# A minibinder for a Mesorhizobium N-acetyltransferase domain-containing protein

The target was an N-acetyltransferase domain-containing protein from Mesorhizobium.

Target sequence: MTLRIIPATLRDLSYIAANLRPEDRAEIDCQLDHWSPALLALTALQGFAYVAELDGNPEAGFGAAEQRSGLWIAWSWGTRRMRRCVPGITRFFHDVLARQVAARGAWRVEARALAENELALRWLGRLGATQRCLLPGHGRNGEDFFLYDWTRTSQPGESHVSLSKATGTEAAAADTDGAGQGRAGARSCLAG

Starting binder sequence: RRFFALLLYFYQQFVKAMRKGNLDLARRIVRRLRRVVEDRGNGDEAKLFVKAMEKLLKKAEKK

Modelled complex:
């Protein structure tokens, strides 16, 4: 099996969004009132966006987008085969994406995940995010989420650490209300 | 790039209208975006975006 991570295209993201694994679909449905695969894919193309291909087939999308100066949102979602892509995505996140976001001046990166999605919560931890708090009733039907972040220290060059080690975001940077916000929130569900 | 921001702005306004049940406003937003996309001669991606919004509107109008 050959894993390749490439810049995202609308075609690949639309394909992945039409074939979401159940946990990612559930999380997106919790956060977006009105969406379709094409709308999810177009929203995800804001900022840095990548696709993980497994044997030439697009299986996962992930990336980060700036919501406002210094605040970035990480996101990811995929097909049932995304699980096989996770080790490669994790490495690419540390080697490439985190550096890109830091180079753009990020002070803080956020991601949200359904509280019941234990694999996503564990993966966010492996990506170096800190679980900040429970978000009770964050979802459309009262579902709980956890807020995760990677926050740069106030003393550059010191240790952090939080941005120097791992950076990722929710891809809702262009969203201000329901539709765009859901992109970042829903699409930050990182499942292992 | 700047055009993607415009698409997302229209999508946000469309969703706000849909939440309020104001389907007349939602329809006007989609029609306005369609004209913008047609006037700019944008490629298939912009047209897909408009079409996706039209599908959501059509689904809501059936209810």
């Amino acid at each position: 099996m050959t894993l390749r991570i490439i810049p995202a295209t609308l075609r690949d993201l639309s394909y992945i969004a039409a074939n979401l694994r159940p946990e990612d679909r559930a999380e997106i449905d919790c956060q977006l009132d009105h969406w379709s695969p094409a709308l999810l894919a177009l929203t995800a193309l804001q900022g840095f966006a990548y696709v993980a291909e497994l044997d030439g087939n697009p299986e996962a999308g992930f990336g980060a987008a700036e919501q406002r100066s210094g605040l970035w949102i990480a996101w990811s979602w995929g097909t049932r085969r995304m699980r096989r892509c996770v080790p490669g995505i994790t490495r690419f996140f540390h080697d490439v994406l985190a550096r890109q976001v830091a180079a753009r001046g990020a002070w803080r990166v956020e991601a949200r995940a359904l509280a019941e999605n234990e694999l996503a919560l564990r993966w966010l931890g492996r990506l170096g995010a800190t679980q900040r708090c429970l978000l009770p009733g964050h979802g459309r039907n009262g579902e709980d989420f956890f807020l995760y972040d990677w926050t740069r220290t106030s003393q550059p060059g010191e240790s952090h650490v939080s941005l120097s080690k791992a950076t990722g975001t929710e891809a809702a940077a262009a969203d201000t209300d329901g539709a765009g916000q859901g992109r970042a929130g829903a699409r930050s569900c990182l499942a292992g | 790039r700047r055009f993607f921001a415009l698409l997302l702005y229209f999508y946000q306004q469309f969703v706000k209208a849909m939440r309020k049940g104001n389907l007349d406003l939602a329809r006007r937003i989609v029609r306005r975006l369609r004209r913008v996309v047609e006037d700019r001669g944008n490629g298939d991606e912009a047209k897909l975006f408009v079409k996706a919004m039209e599908k959501l509107l059509k689904k809501a109008e059936k209810k």

Every structure and binding effect described here was predicted by computation, and none was measured.

## The contacts with target W35 and L42

The first variant carried L56V, in the binder's third helix, and the predicted effect was negative. L56 had rested against the target's H34, W35 and L39. Valine is shorter and less suited to a helix, and may have failed to reach them, but the variant could not be placed reliably on the target. The starting design remained the reference.

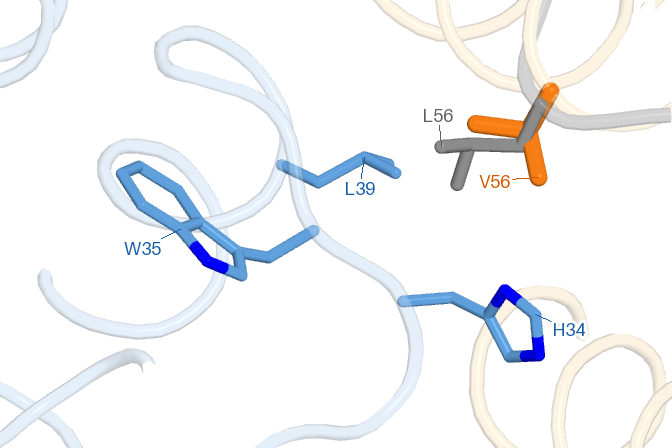
L56V beside target H34, W35 and L39, with the old side chain gray, the new one orange and target residues blue. The close-ups each come from a single predicted structure, whose polar contacts are dashed; a bond that most other predictions lack is treated as absent in the text.

F4Y, in the binder's first helix, was expected to help. Phenylalanine had touched the target's L42, whereas tyrosine also reached L10 and L45. The binder settled differently: its F49 gained target L10 and A38, while both F49 and L56 left target L39. The added hydroxyl formed no evident hydrogen bond, so the benefit may have come from this repacking. The variant became the reference.

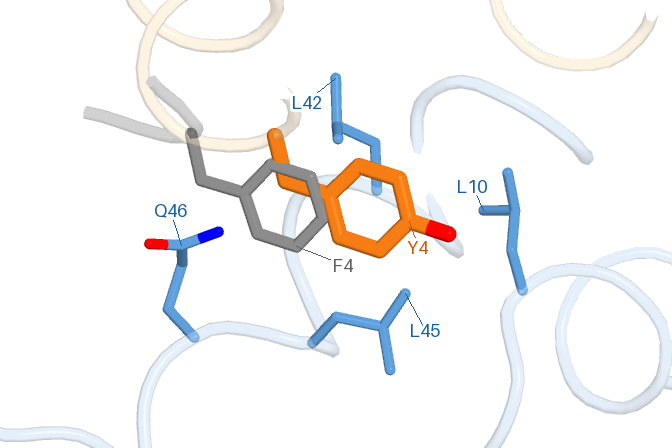
F4Y with target L10, L42, L45 and Q46.

Y4S was expected to hurt. Serine formed a hydrogen bond with target Q46 but gave up the ring's contacts with L10, L42 and L45. As the binder moved, its L7 also lost target L42, and its E45 and F49 lost L10. The polar contact apparently could not replace the nonpolar packing, and Y4 stayed.

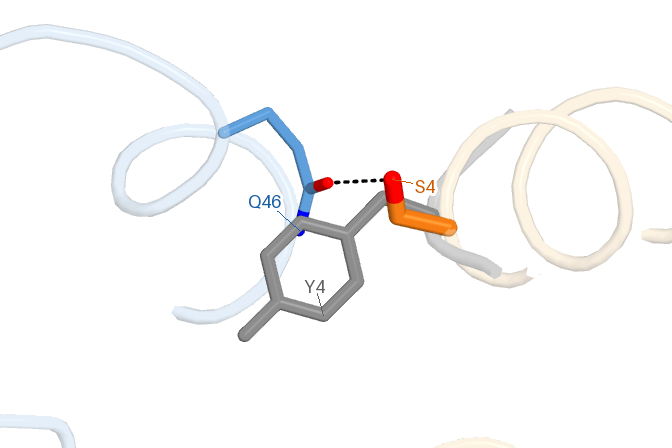
Y4S near target Q46, with the old binder laid onto the new pose.

## Around target L39, L42 and L10

Y11I had a strongly negative predicted effect. In the first helix, Y11 had lain against target L39 and formed a hydrogen bond with the backbone of H34. Isoleucine offers neither a ring nor a hydroxyl, which may explain why no dependable binding arrangement emerged.

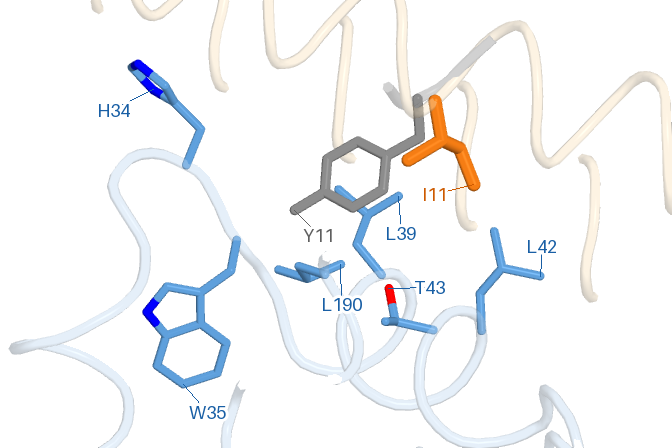
Y11I laid onto the earlier pose, with target H34, W35, L39, L42, T43 and L190.

M53V, in the third helix, was also expected to hurt badly. The long, flexible methionine had reached target L39, whereas the valine variant's position was uncertain. Since both residues are nonpolar, reach or shape probably mattered here.

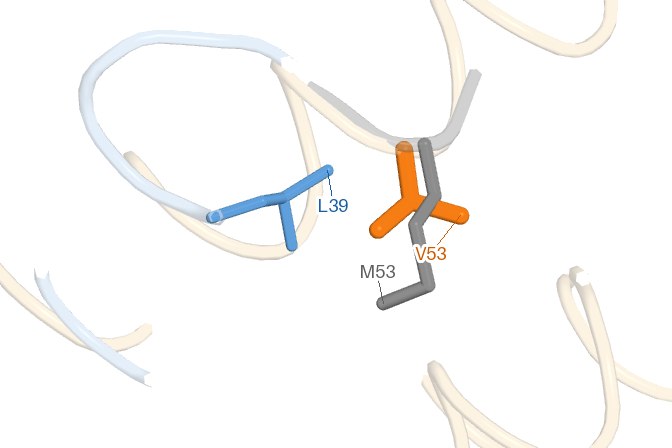
M53V laid onto the earlier pose beside target L39.

For L7K, in the first helix, the predicted effect was strongly negative. Leucine had met the target's L42, and lysine would bring a charge to that nonpolar contact. The variant had no well-defined placement, so this explanation remained an inference.

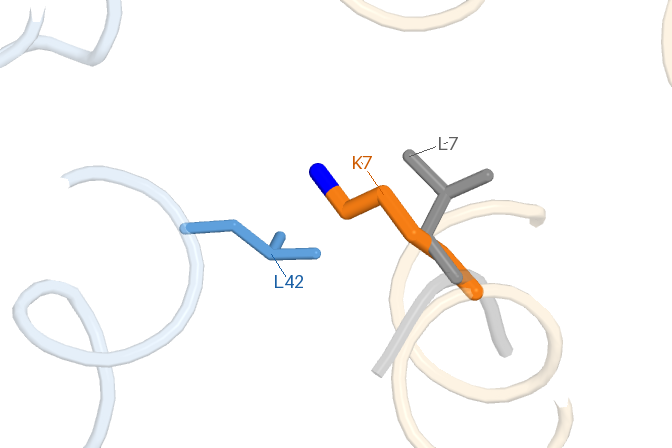
L7K laid onto the earlier pose beside target L42.

E45D, in the third helix, was expected to hurt. Glutamate had leaned on target L10, presumably through the carbon portion of its side chain. Aspartate keeps the charge but is one methylene shorter and less favorable in helices. Either difference could have contributed, and the modelled complex was too uncertain to distinguish them. The F4Y design was still the reference.

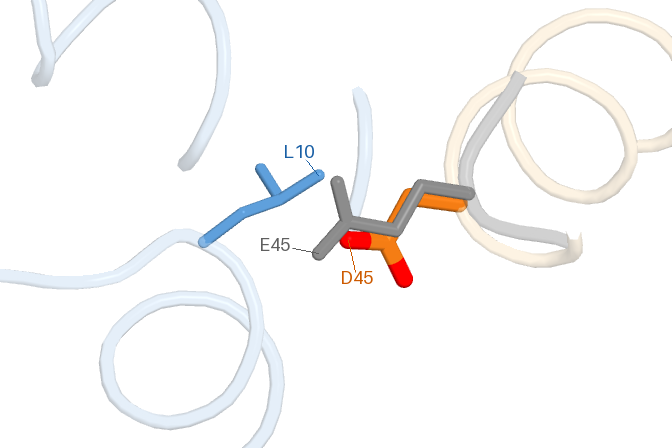
E45D laid onto the earlier pose beside target L10.

## The target loop around H34

The predicted effect of L56R was negative. The reference's leucine had touched target H34 and W35, but arginine found no lasting partner, and the binder shifted. Its Y11 exchanged the hydrogen bond to H34 for one to S36 and gained contact with A38. Its M18 left H34, while Y4 left L42 and gained a backbone-mediated hydrogen bond to Q46.

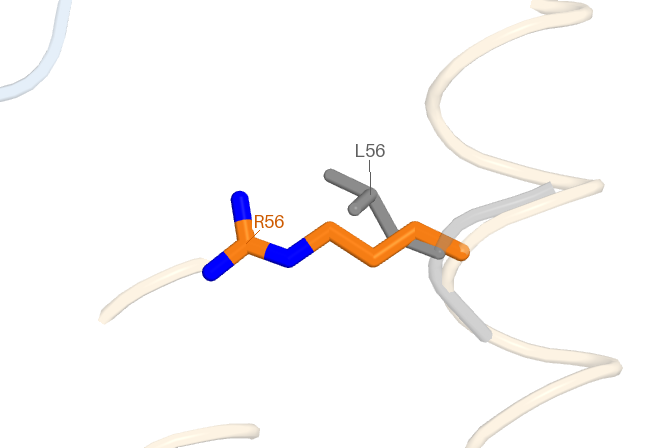
L56R with the old binder laid onto the new pose and no target residue close enough to draw.

L56E was expected to make little difference. Like arginine, glutamate did not consistently touch the target, and the same contacts were gained and lost elsewhere. The contacts therefore did not explain why the two substitutions fared differently. L56 was retained, although it was evidently not indispensable in this reference.

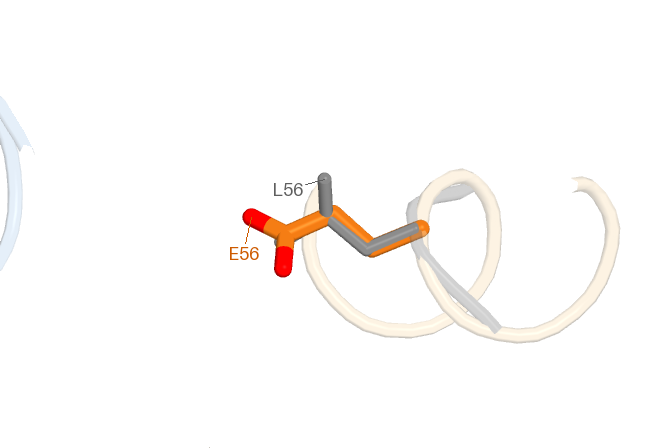
L56E with the old binder laid onto the new pose and no target residue near enough to show.

M18F, in the first helix, was expected to hurt severely. Methionine had rested against target H34. A rigid phenyl ring may have fitted poorly where a flexible chain could adapt, though no trustworthy complex was obtained to show this.

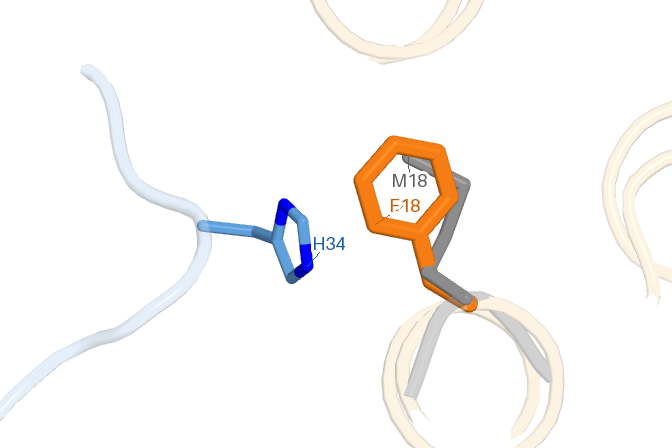
M18F laid onto the earlier pose beside target H34.

## The target helix bearing A38, L39 and L42

L7N had a large negative predicted effect, again leaving the binder's placement unresolved. Asparagine is close to leucine in size but polar. Taken with L7K, this suggested that the contact with target L42 needed nonpolar character, beyond simply avoiding a charge.

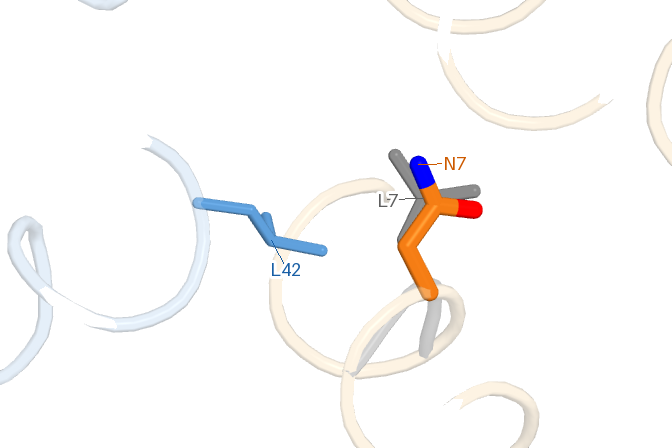
L7N laid onto the earlier pose beside target L42.

F49V, in the third helix, was expected to help greatly. Phenylalanine had touched target L10, A38 and L42, and valine kept only L42. Elsewhere, however, the binder's Y11 gained target T43 and its L56 regained L39. Removing the bulky ring may have let the surrounding side chains fit more snugly, so a residue's own contacts were a poor guide to its value. This variant, carrying both F4Y and F49V, became the reference.

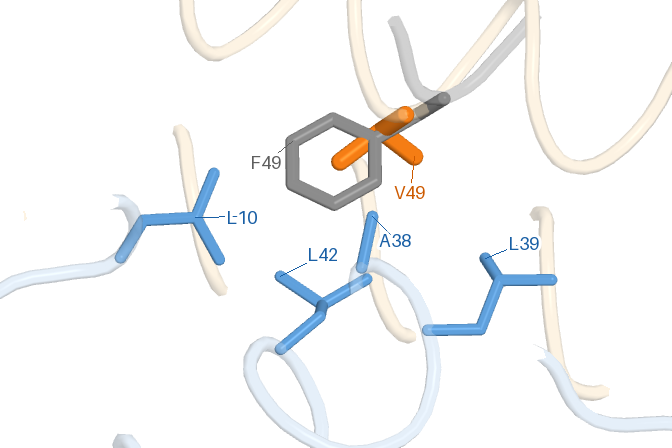
F49V with target L10, A38, L39 and L42.

For the nearby A52S, the predicted effect was roughly neutral. Serine preserved alanine's contact with target L39, although the binder's Y11 lost T43. The small hydroxyl seemed to be tolerated without adding anything useful, and A52 was kept.

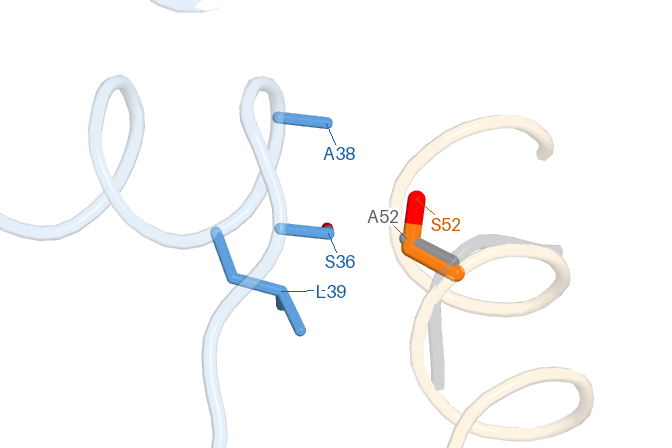
A52S with target S36, A38 and L39.

L56D was expected to hurt substantially. In this reference, leucine had touched target H34, W35 and L39, and aspartate held none of them. The binder shifted, its Y11 trading H34 and T43 for a hydrogen bond to S36 and contact with A38. Its L8 also lost T43, while Y4 gained L10. Losing leucine may have cost more now that it reached L39. However, the neutral L56E had been tested before F49V, so the effects of side chain and background could not be separated.

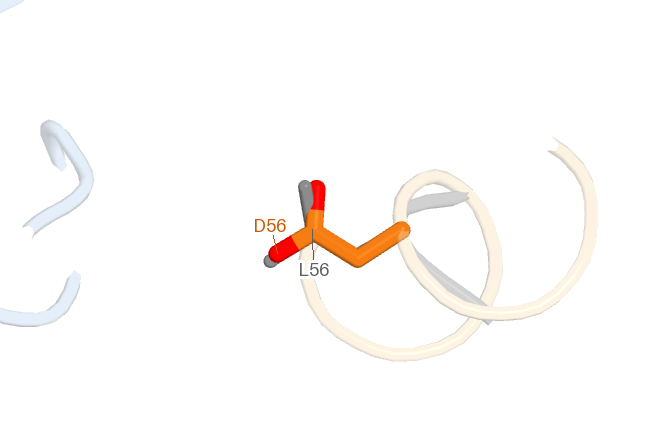
L56D with the old binder laid onto the new pose and no target residue within drawing range.

The predicted effect of L7H was strongly negative. Histidine put a polar ring where leucine had met target L42, and the binder could not be located with confidence. As with lysine and asparagine, a poor match to that nonpolar neighbor was the likely cause.

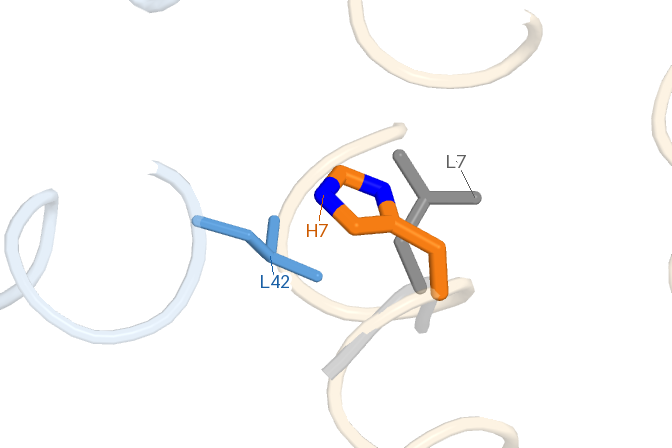
L7H laid onto the earlier pose beside target L42.

## The interface as a whole

The best design combined F4Y and F49V. It was predicted to bind far better than the starting design, with a confidently modelled interface.

Final binder sequence: RRFYALLLYFYQQFVKAMRKGNLDLARRIVRRLRRVVEDRGNGDEAKLVVKAMEKLLKKAEKK

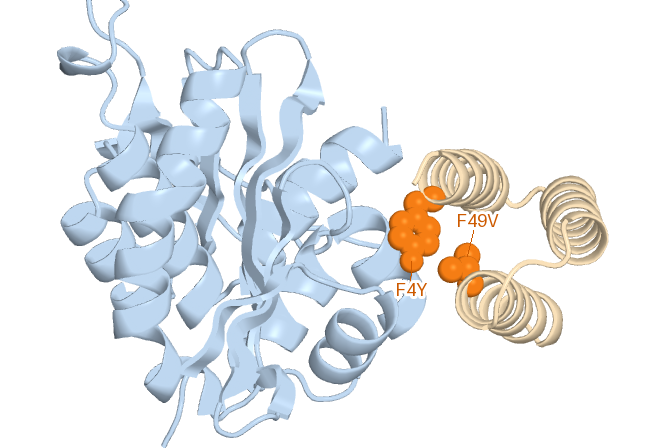
The final complex, with the target pale blue, the binder pale orange and the side chains that differ from the start as orange spheres.

The predictions favored a largely nonpolar face, formed by the binder's first and third helices, over the target's L39 and L42. Around L42, they preferred tyrosine at binder position 4, leucine at 7 and a compact valine at 49. Target L39 was covered by the binder's Y11, a small residue at 52, methionine at 53 and leucine at 56. The loop at target H34 was met by Y11's hydrogen bond and a flexible methionine at 18, while the binder's glutamate at 45 suited target L10 better than aspartate did.

Other binder contacts went untested: L8 with target L42, T43 and Q46, V15 with H34, L48 with A38, and salt bridges from R19 to D33 and from D44 to R11.

The changes to avoid, according to the predictions, were polar or charged residues at 7, serine at 4, rings at 18 or 49, and shorter branched residues at 11 or 53. At 56, leucine was the safest choice, with only glutamate matching it, and that in an earlier reference. Overall, the models favored side chains sized to let their neighbors fit, even when that meant less contact of their own.